Target, Cadherin domain-containing protein from Olea europaea subsp. europaea: MGLIHVCLLNGSQVSLVLIDRSCGYLRFVDTVMKEFSFDPAKVAVTMKYVLNSDLPPITIKSDENVLSYMVLKDMSHDPAKYPIRIEVTTADIEKQPIALSIDVQSNEHGFH

Starting antibody Fv (numbered sequentially along each chain; H: marks heavy, L: light, and target residues have no prefix): VH: EVKLLESGPGLVAPSESLSITCTISGFPGTSENFSWIRQPPGKGLEWLGVITSFGSAYFNSLFKSRLSITRDNSKSQVFLEMDSLQTDDTAMYYCAKLTWETFTFYWGQGTSVTVSS VL: EIVMTQSPKFMSTSIGDRVNITCKATQNENGARTWYQQKPGQSPQALIFLDKNRNTGVPARFTGSGSGTDFTLTINNVKSEDLADYFCLQFFFLPFTFGSGTKLEIK

In silico complex, binder last:
Amino acid sequence: MGLIHVCLLNGSQVSLVLIDRSCGYLRFVDTVMKEFSFDPAKVAVTMKYVLNSDLPPITIKSDENVLSYMVLKDMSHDPAKYPIRIEVTTADIEKQPIALSIDVQSNEHGFH
Amino acid sequence: EVKLLESGPGLVAPSESLSITCTISGFPGTSENFSWIRQPPGKGLEWLGVITSFGSAYFNSLFKSRLSITRDNSKSQVFLEMDSLQTDDTAMYYCAKLTWETFTFYWGQGTSVTVSS
Amino acid sequence: EIVMTQSPKFMSTSIGDRVNITCKATQNENGARTWYQQKPGQSPQALIFLDKNRNTGVPARFTGSGSGTDFTLTINNVKSEDLADYFCLQFFFLPFTFGSGTKLEIK
Repeated sequence: MGLIHVCLLNGSQVSLVLIDRSCGYLRFVDTVMKEFSFDPAKVAVTMKYVLNSDLPPITIKSDENVLSYMVLKDMSHDPAKYPIRIEVTTADIEKQPIALSIDVQSNEHGFH
Repeated sequence: EVKLLESGPGLVAPSESLSITCTISGFPGTSENFSWIRQPPGKGLEWLGVITSFGSAYFNSLFKSRLSITRDNSKSQVFLEMDSLQTDDTAMYYCAKLTWETFTFYWGQGTSVTVSS
Repeated sequence: EIVMTQSPKFMSTSIGDRVNITCKATQNENGARTWYQQKPGQSPQALIFLDKNRNTGVPARFTGSGSGTDFTLTINNVKSEDLADYFCLQFFFLPFTFGSGTKLEIK
């Protein structure tokens, strides 16, 4: 097994990372989160790439999708080909009721 | 003209191993990806695996424990090894050039393998 | 694994007819689908790639269509040389999988 160059696009940011070709989906997501310093407790990512302009973008959402992508990259010879576009969504923490806040030590420590 | 020619043993006894060579001519030998595909008599096609130009191999999980795919770019050859053959491994075996831009196979002529005691 | 179910398995038709061969995938791959023709005693040859594009030398009477999980190969104005087995292929998820096949016979 070996490393595959993966080009990641986050808006105008471009990052070329090395990912093990045997990487599973959850580890792939973790690599993306770490590369862009995303907090997985506060955001979710959607990963898409274009195989061919005649087809809709492909979403990476499973171990099978990651394997398909890695094989495609391994066959393509171009480390920048098939860049993955990162789409980020956030949870709206400000709308959570205060009554649902739980402090392990006590309630007064949970309100900063 | 691109040509893919499979060469194999023809007849194999049950539980023995299969070795097939694909010899490629008519294009540069180092930048292409090759698959092995088989067709049991009167049945559909089964994809066995692929070897990339970098020498990485990926396998159909149904066969993964029994398969090895390797290449020798200096000889323009790709090799299929399969262990523990049984009668249901009787098939026409093809090598095929994978054209990744169009995701199509360009097929060799095939070699017939019969597994019989 | 993606299972590719073709329909019909067998079809007998007349010269000049229109034939539809369907292929249904167990998942939507949004990927590359290919149709192959295998004439008796020959290796398969690509007809259609990337769902709808004709391969070099393929007559215009062969067309590919479909989306999602459902794909169709249409043969307009069937000719005697169209006697063959026809296979779809999904070329996206490993393992790559072929449809179960359709044998077309000409009356």

All complexes here are computer models, and the binding outcomes drawn from them are predictions rather than measurements.

## Design 1: L:L94->P

L:L94 in CDR-L3 rests against the target's helix residues L67 and V71, and is changed to proline. The calculation disfavors this relative to the starting design, which remains the current lead. Proline loses L67 and only grazes V71, probably because its compact ring cannot cover the hydrophobic patch that leucine reaches.

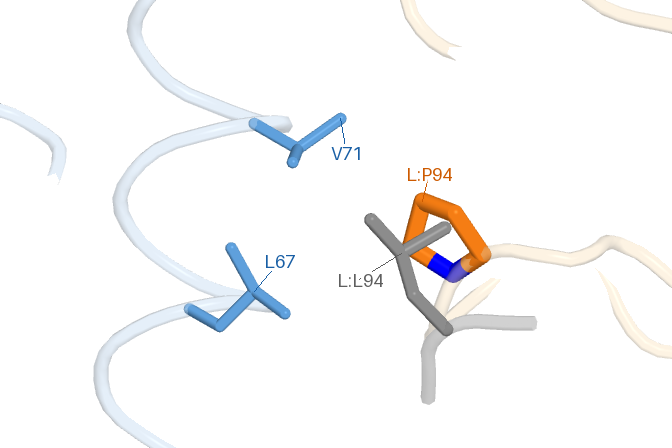
L:L94->P beside L67 and V71, with the old side chain gray, the new one orange and target residues blue. These views use one predicted model apiece and draw its polar contacts as dashes; a bond that most other predictions lack is treated as absent in the text.

## Design 2: H:S56->T

H:S56 in CDR-H2, which hydrogen-bonds to R21 and D74, becomes threonine. The calculation is essentially indifferent, so serine stays. Threonine makes only glancing contact with both residues, and H:Y58 loses its hydrogen bond to R21. These particular bonds may contribute little, as is common for polar groups that can bond to water instead.

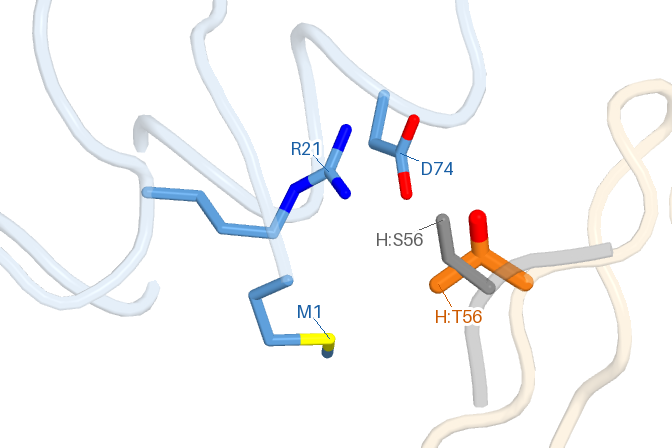
H:S56->T with target residues M1, R21 and D74.

## Design 3: H:T52->Y

Tyrosine replaces H:T52, a CDR-H2 residue lying against D74. The change is strongly disfavored by the calculation and is dropped. The model yields no reliable complex, so there are no new contacts to read. A plausible explanation is that an aromatic ring is too large for the space threonine occupies beside the helix.

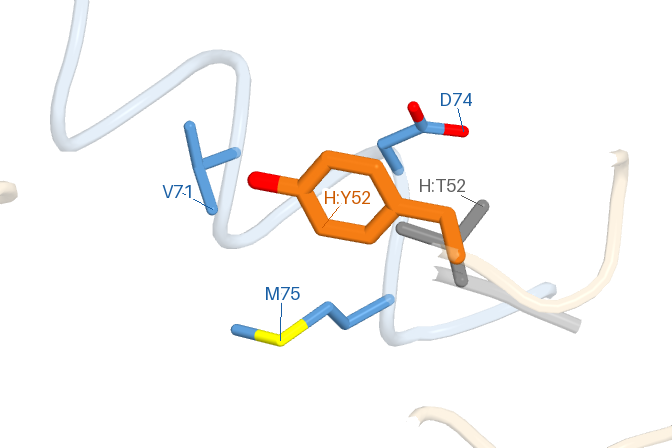
H:T52->Y laid onto the earlier design's pose, near V71, D74 and M75.

## Design 4: H:Y58->F

H:Y58 in CDR-H2 hydrogen-bonds to R21 and D74 and packs against V71 and D74; phenylalanine removes just its hydroxyl. The calculation disfavors the change, and tyrosine is retained.

The ring now contacts L67 and V71 with no hydrogen bonds. Elsewhere H:T52 gains a bond to D74, H:F54 meets D74 and L:F92 meets L51, while L:F93 leaves E64. The gains apparently fail to make up for tyrosine's polar contacts.

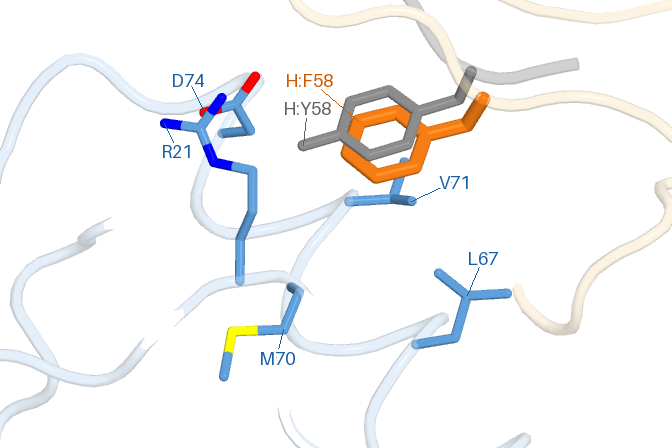
H:Y58->F among R21, L67, M70, V71 and D74.

## Design 5: H:L98->Q

H:L98 in CDR-H3 sits against M75 and is changed to glutamine, similar in size but polar. This design is heavily disfavored against the current lead and is set aside. No dependable binding pose emerges. The likely cost is burying an amide next to a hydrophobic methionine without partners for its hydrogen bonds.

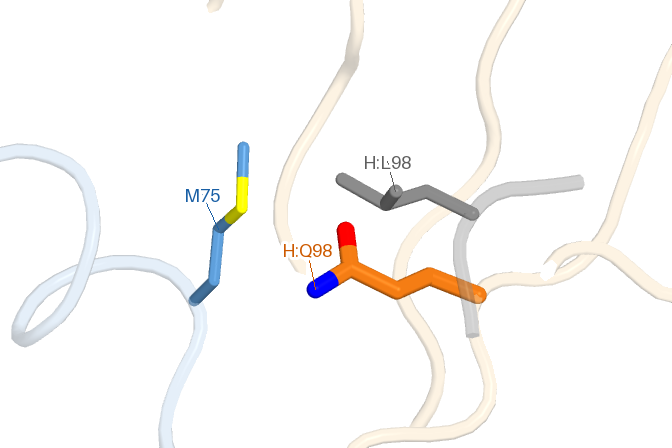
H:L98->Q next to M75.

## Design 6: H:N33->I

H:N33 in CDR-H1 touches M75 and hydrogen-bonds to its backbone. Changing it to isoleucine is disfavored by a wide margin, so the starting design is still the current lead. The model cannot place this variant with confidence. Isoleucine's side chain cannot hydrogen-bond, which may leave a target backbone group covered and unpaired.

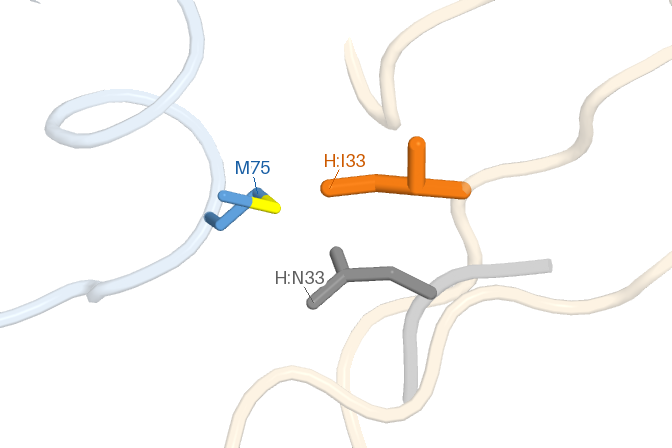
H:N33->I next to M75.

## Design 7: H:F54->R

Arginine replaces H:F54, whose ring leans on H77 from CDR-H2. The change is favored by the calculation, and this design becomes the current lead.

H:R54 lies against D74, forms a salt bridge with it, and hydrogen-bonds to the backbone of D74 and S76. A long, positive side chain probably suits this spot because the end of the helix offers both an acidic group and free backbone carbonyls.

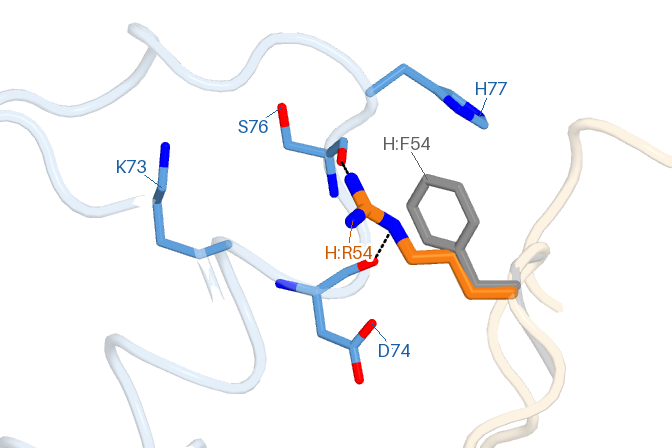
H:F54->R with K73, D74, S76 and H77.

## Design 8: H:Y58->H

In the current lead, H:Y58 contacts V71 and D74 and hydrogen-bonds to D74. Histidine in its place is disfavored by the calculation and is not kept.

It preserves the V71 contact and the hydrogen bond but loses the packing against D74. CDR-L3 contacts also shift: L:F92 cedes I58 to L:F93 and its backbone bond with S68 to L:L94. H:F103 loses L72. Taken with design 4, this suggests the position needs tyrosine's larger ring and hydroxyl together.

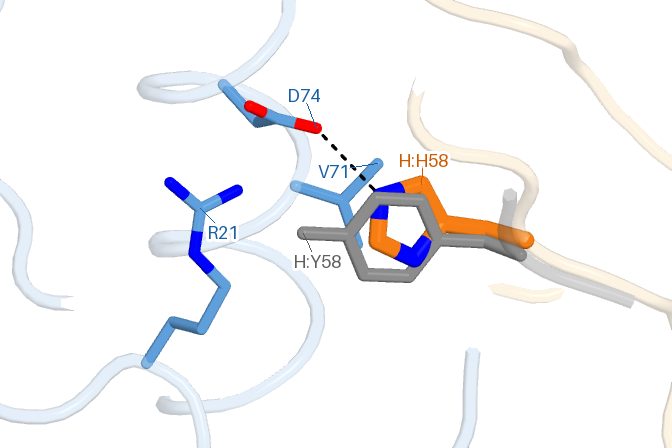
H:Y58->H with R21, V71 and D74.

## Design 9: H:N33->Y

H:N33, still touching M75 and bonded to its backbone, becomes tyrosine. The calculation strongly disfavors this, and asparagine stays. No trustworthy pose is found. Tyrosine can hydrogen-bond, but its hydroxyl sits far out on a bulky ring; as with isoleucine, the likely problem is the loss of a compact amide at the right distance from the backbone.

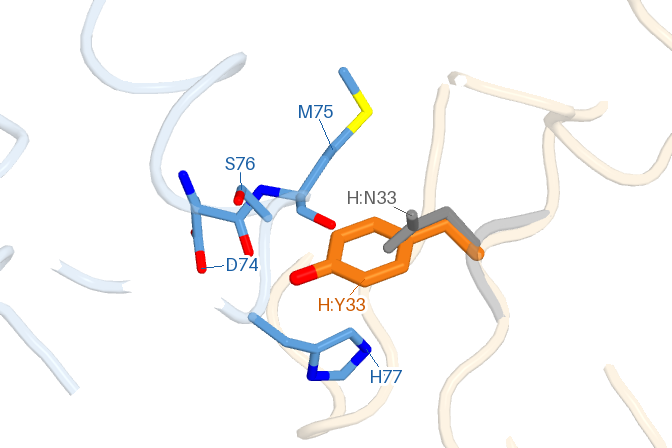
H:N33->Y laid onto the earlier design's pose, near D74, M75, S76 and H77.

## Design 10: H:S56->N

H:S56, hydrogen-bonded to R21 and D74, is changed to asparagine. The calculation favors it, and the current lead now carries H:N56 along with H:R54.

Asparagine packs against both target residues and hydrogen-bonds only to D74. Its longer side chain seems to fit more closely than serine or threonine, and a bond to R21 again looks dispensable.

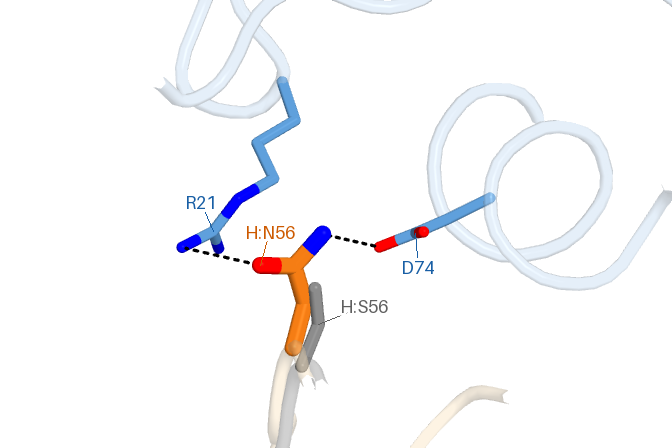
H:S56->N beside R21 and D74.

## Design 11: H:S31->N

H:S31 in CDR-H1 touches H77 and bonds to it through its own backbone. Changing it to asparagine is neither favored nor disfavored, so the current lead stands. H:N31 also touches and hydrogen-bonds to H77, and L:F92 gains packing against S68. One polar contact appears to replace another of similar value.

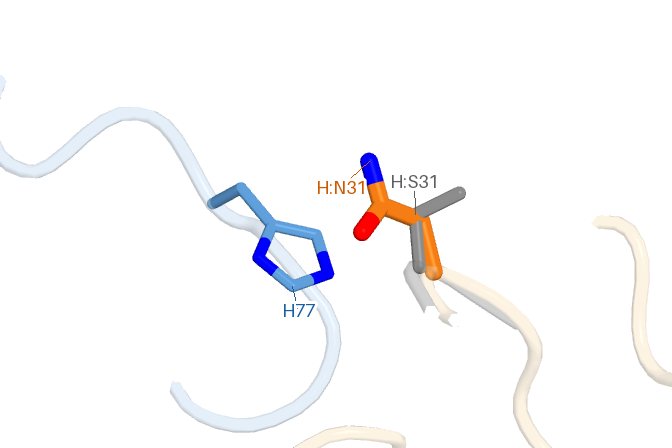
H:S31->N beside H77.

## Design 12: L:L94->P

Proline again replaces L:L94, which contacts L67 and V71, this time with H:R54 and H:N56 present. The design is disfavored by the calculation, and leucine remains. Proline now rests on S68 and V71 but still misses L67. That shared loss in both proline designs suggests that reaching L67 matters.

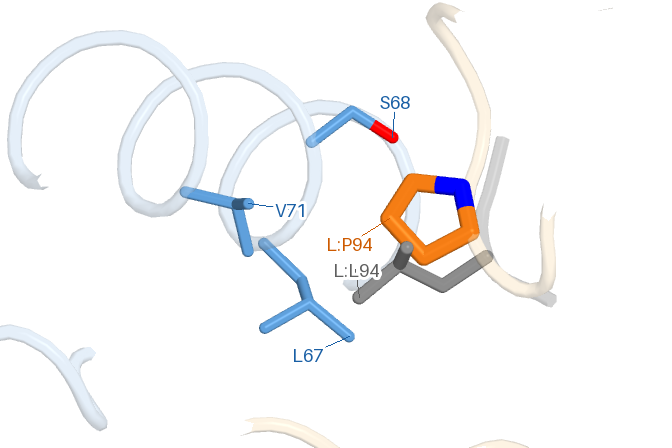
L:L94->P with L67, S68 and V71.

## Design 13: H:V50->M

H:V50 in CDR-H2, which only brushes M75, becomes methionine. Favored by the calculation, this change joins H:R54 and H:N56 in the current lead. H:M50 packs against both V71 and M75. Its longer, flexible side chain probably fills hydrophobic space along the helix face that valine leaves open.

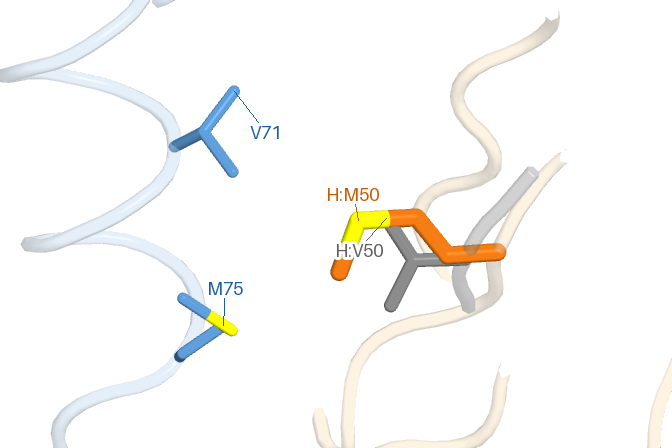
H:V50->M beside V71 and M75.

## Design 14: H:S31->N

With H:M50 in place, H:S31 touches H77 without a hydrogen bond, and is again changed to asparagine. The calculation sees little difference, and serine is kept. Asparagine holds the contact and adds a hydrogen bond to H77, whose benefit may be offset by the cost of stripping water from the amide.

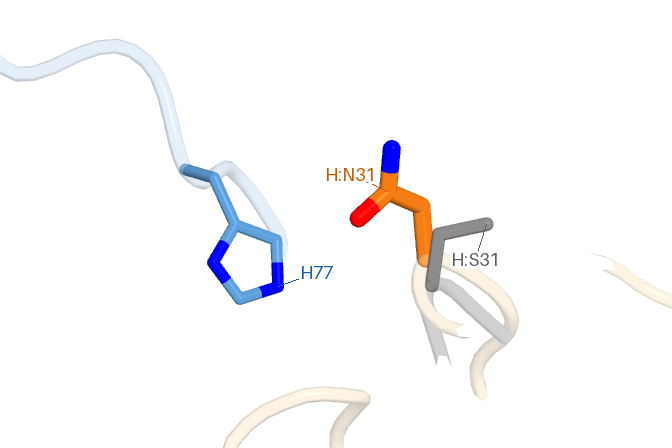
H:S31->N with target residue H77.

## Design 15: L:G31->K

L:G31 in CDR-L1, in marginal contact with L55, becomes lysine. The design comes out about level with the current lead and is not carried forward. Lysine lies against I58 but forms no salt bridge. The added contact may only just repay the cost of restraining a long, flexible side chain.

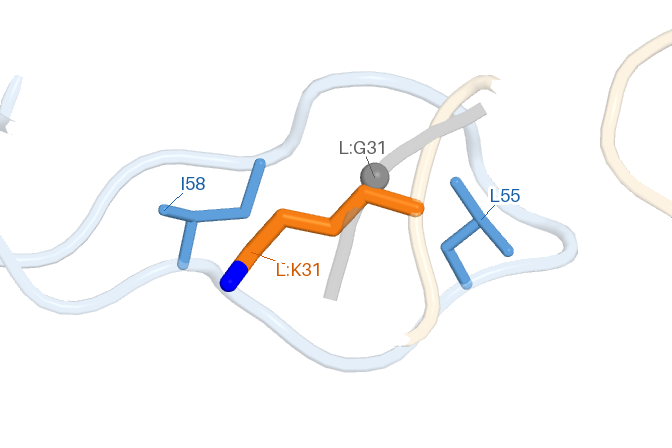
L:G31->K near L55 and I58.

## Design 16: H:S53->N

Asparagine replaces H:S53, a CDR-H2 residue hydrogen-bonded to H77. The calculation has no clear preference, so serine stays. H:N53 keeps a bond to H77, packs against it and adds a bond to the M75 backbone. The contacts do not explain why these additions bring no predicted gain.

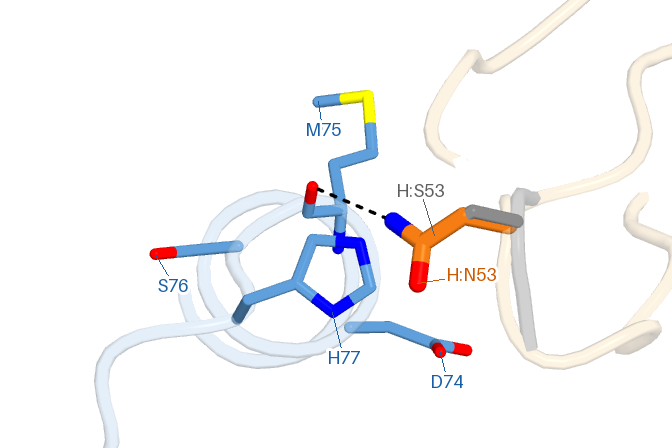
H:S53->N with D74, M75, S76 and H77.

## Design 17: H:L98->V

H:L98, lying against M75, is shortened to valine. The change is roughly neutral in the calculation, and leucine is retained. Valine scarcely reaches M75. Set against glutamine in design 5, this suggests that staying nonpolar matters more here than close packing.

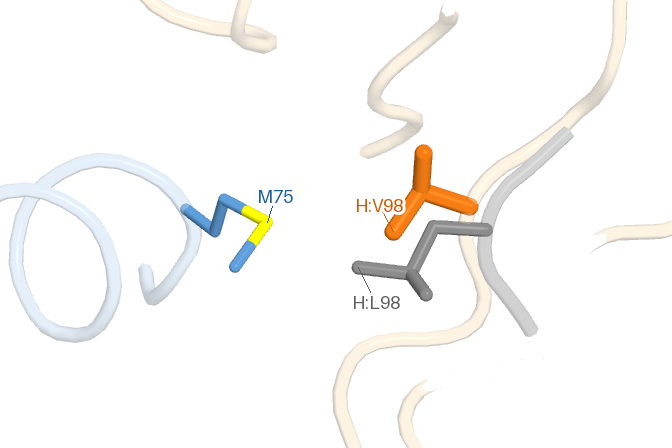
H:L98->V next to M75.

## Final design and what the target wants

Design 13 is the best overall. It combines H:F54->R, H:S56->N and H:V50->M, is strongly favored over the start by the calculation, and has a confidently modeled interface.

Final sequence: VH: EVKLLESGPGLVAPSESLSITCTISGFPGTSENFSWIRQPPGKGLEWLGMITSRGNAYFNSLFKSRLSITRDNSKSQVFLEMDSLQTDDTAMYYCAKLTWETFTFYWGQGTSVTVSS VL: EIVMTQSPKFMSTSIGDRVNITCKATQNENGARTWYQQKPGQSPQALIFLDKNRNTGVPARFTGSGSGTDFTLTINNVKSEDLADYFCLQFFFLPFTFGSGTKLEIK

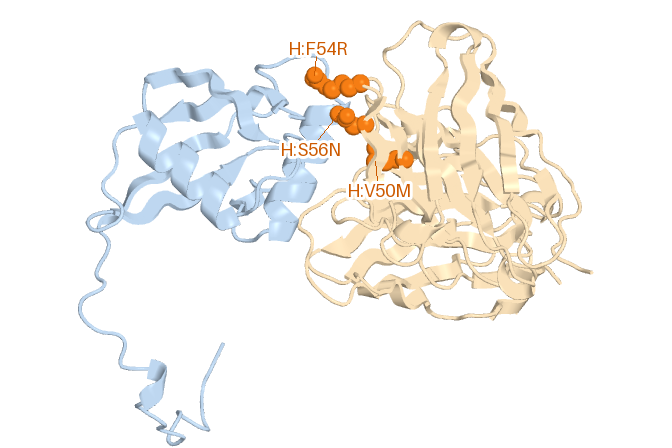
The whole final complex, with the target pale blue, the binder pale orange and side chains that differ from the start as orange spheres.

The predictions favor a binder that covers the hydrophobic face of the E64 to M75 helix and surrounds its end with polar groups. Around D74, they favor a positive side chain at H:R54, an amide at H:N56, tyrosine at H:Y58 and a small residue at H:T52. The compact amide of H:N33 pairs with the M75 backbone.

For L67, V71 and M75, they favor nonpolar side chains with enough reach at H:M50 and L:L94, and a nonpolar residue at H:L98, where valine is tolerated. The aromatic residues H:W100 (on M75, S76, K81 and Y82), H:F103 (on L51 and L72), L:F92 (on I58 and S68) and L:F93 (on E64) extend the modeled interface, though no design tests them.

The calculation most disfavors tyrosine at H:T52, isoleucine or tyrosine at H:N33, and glutamine at H:L98. Proline at L:L94 and phenylalanine or histidine at H:Y58 are also predicted losses. Extra contacts with H77 from H:S31 or H:S53 replacements, or with I58 from lysine at L:G31, make little predicted difference.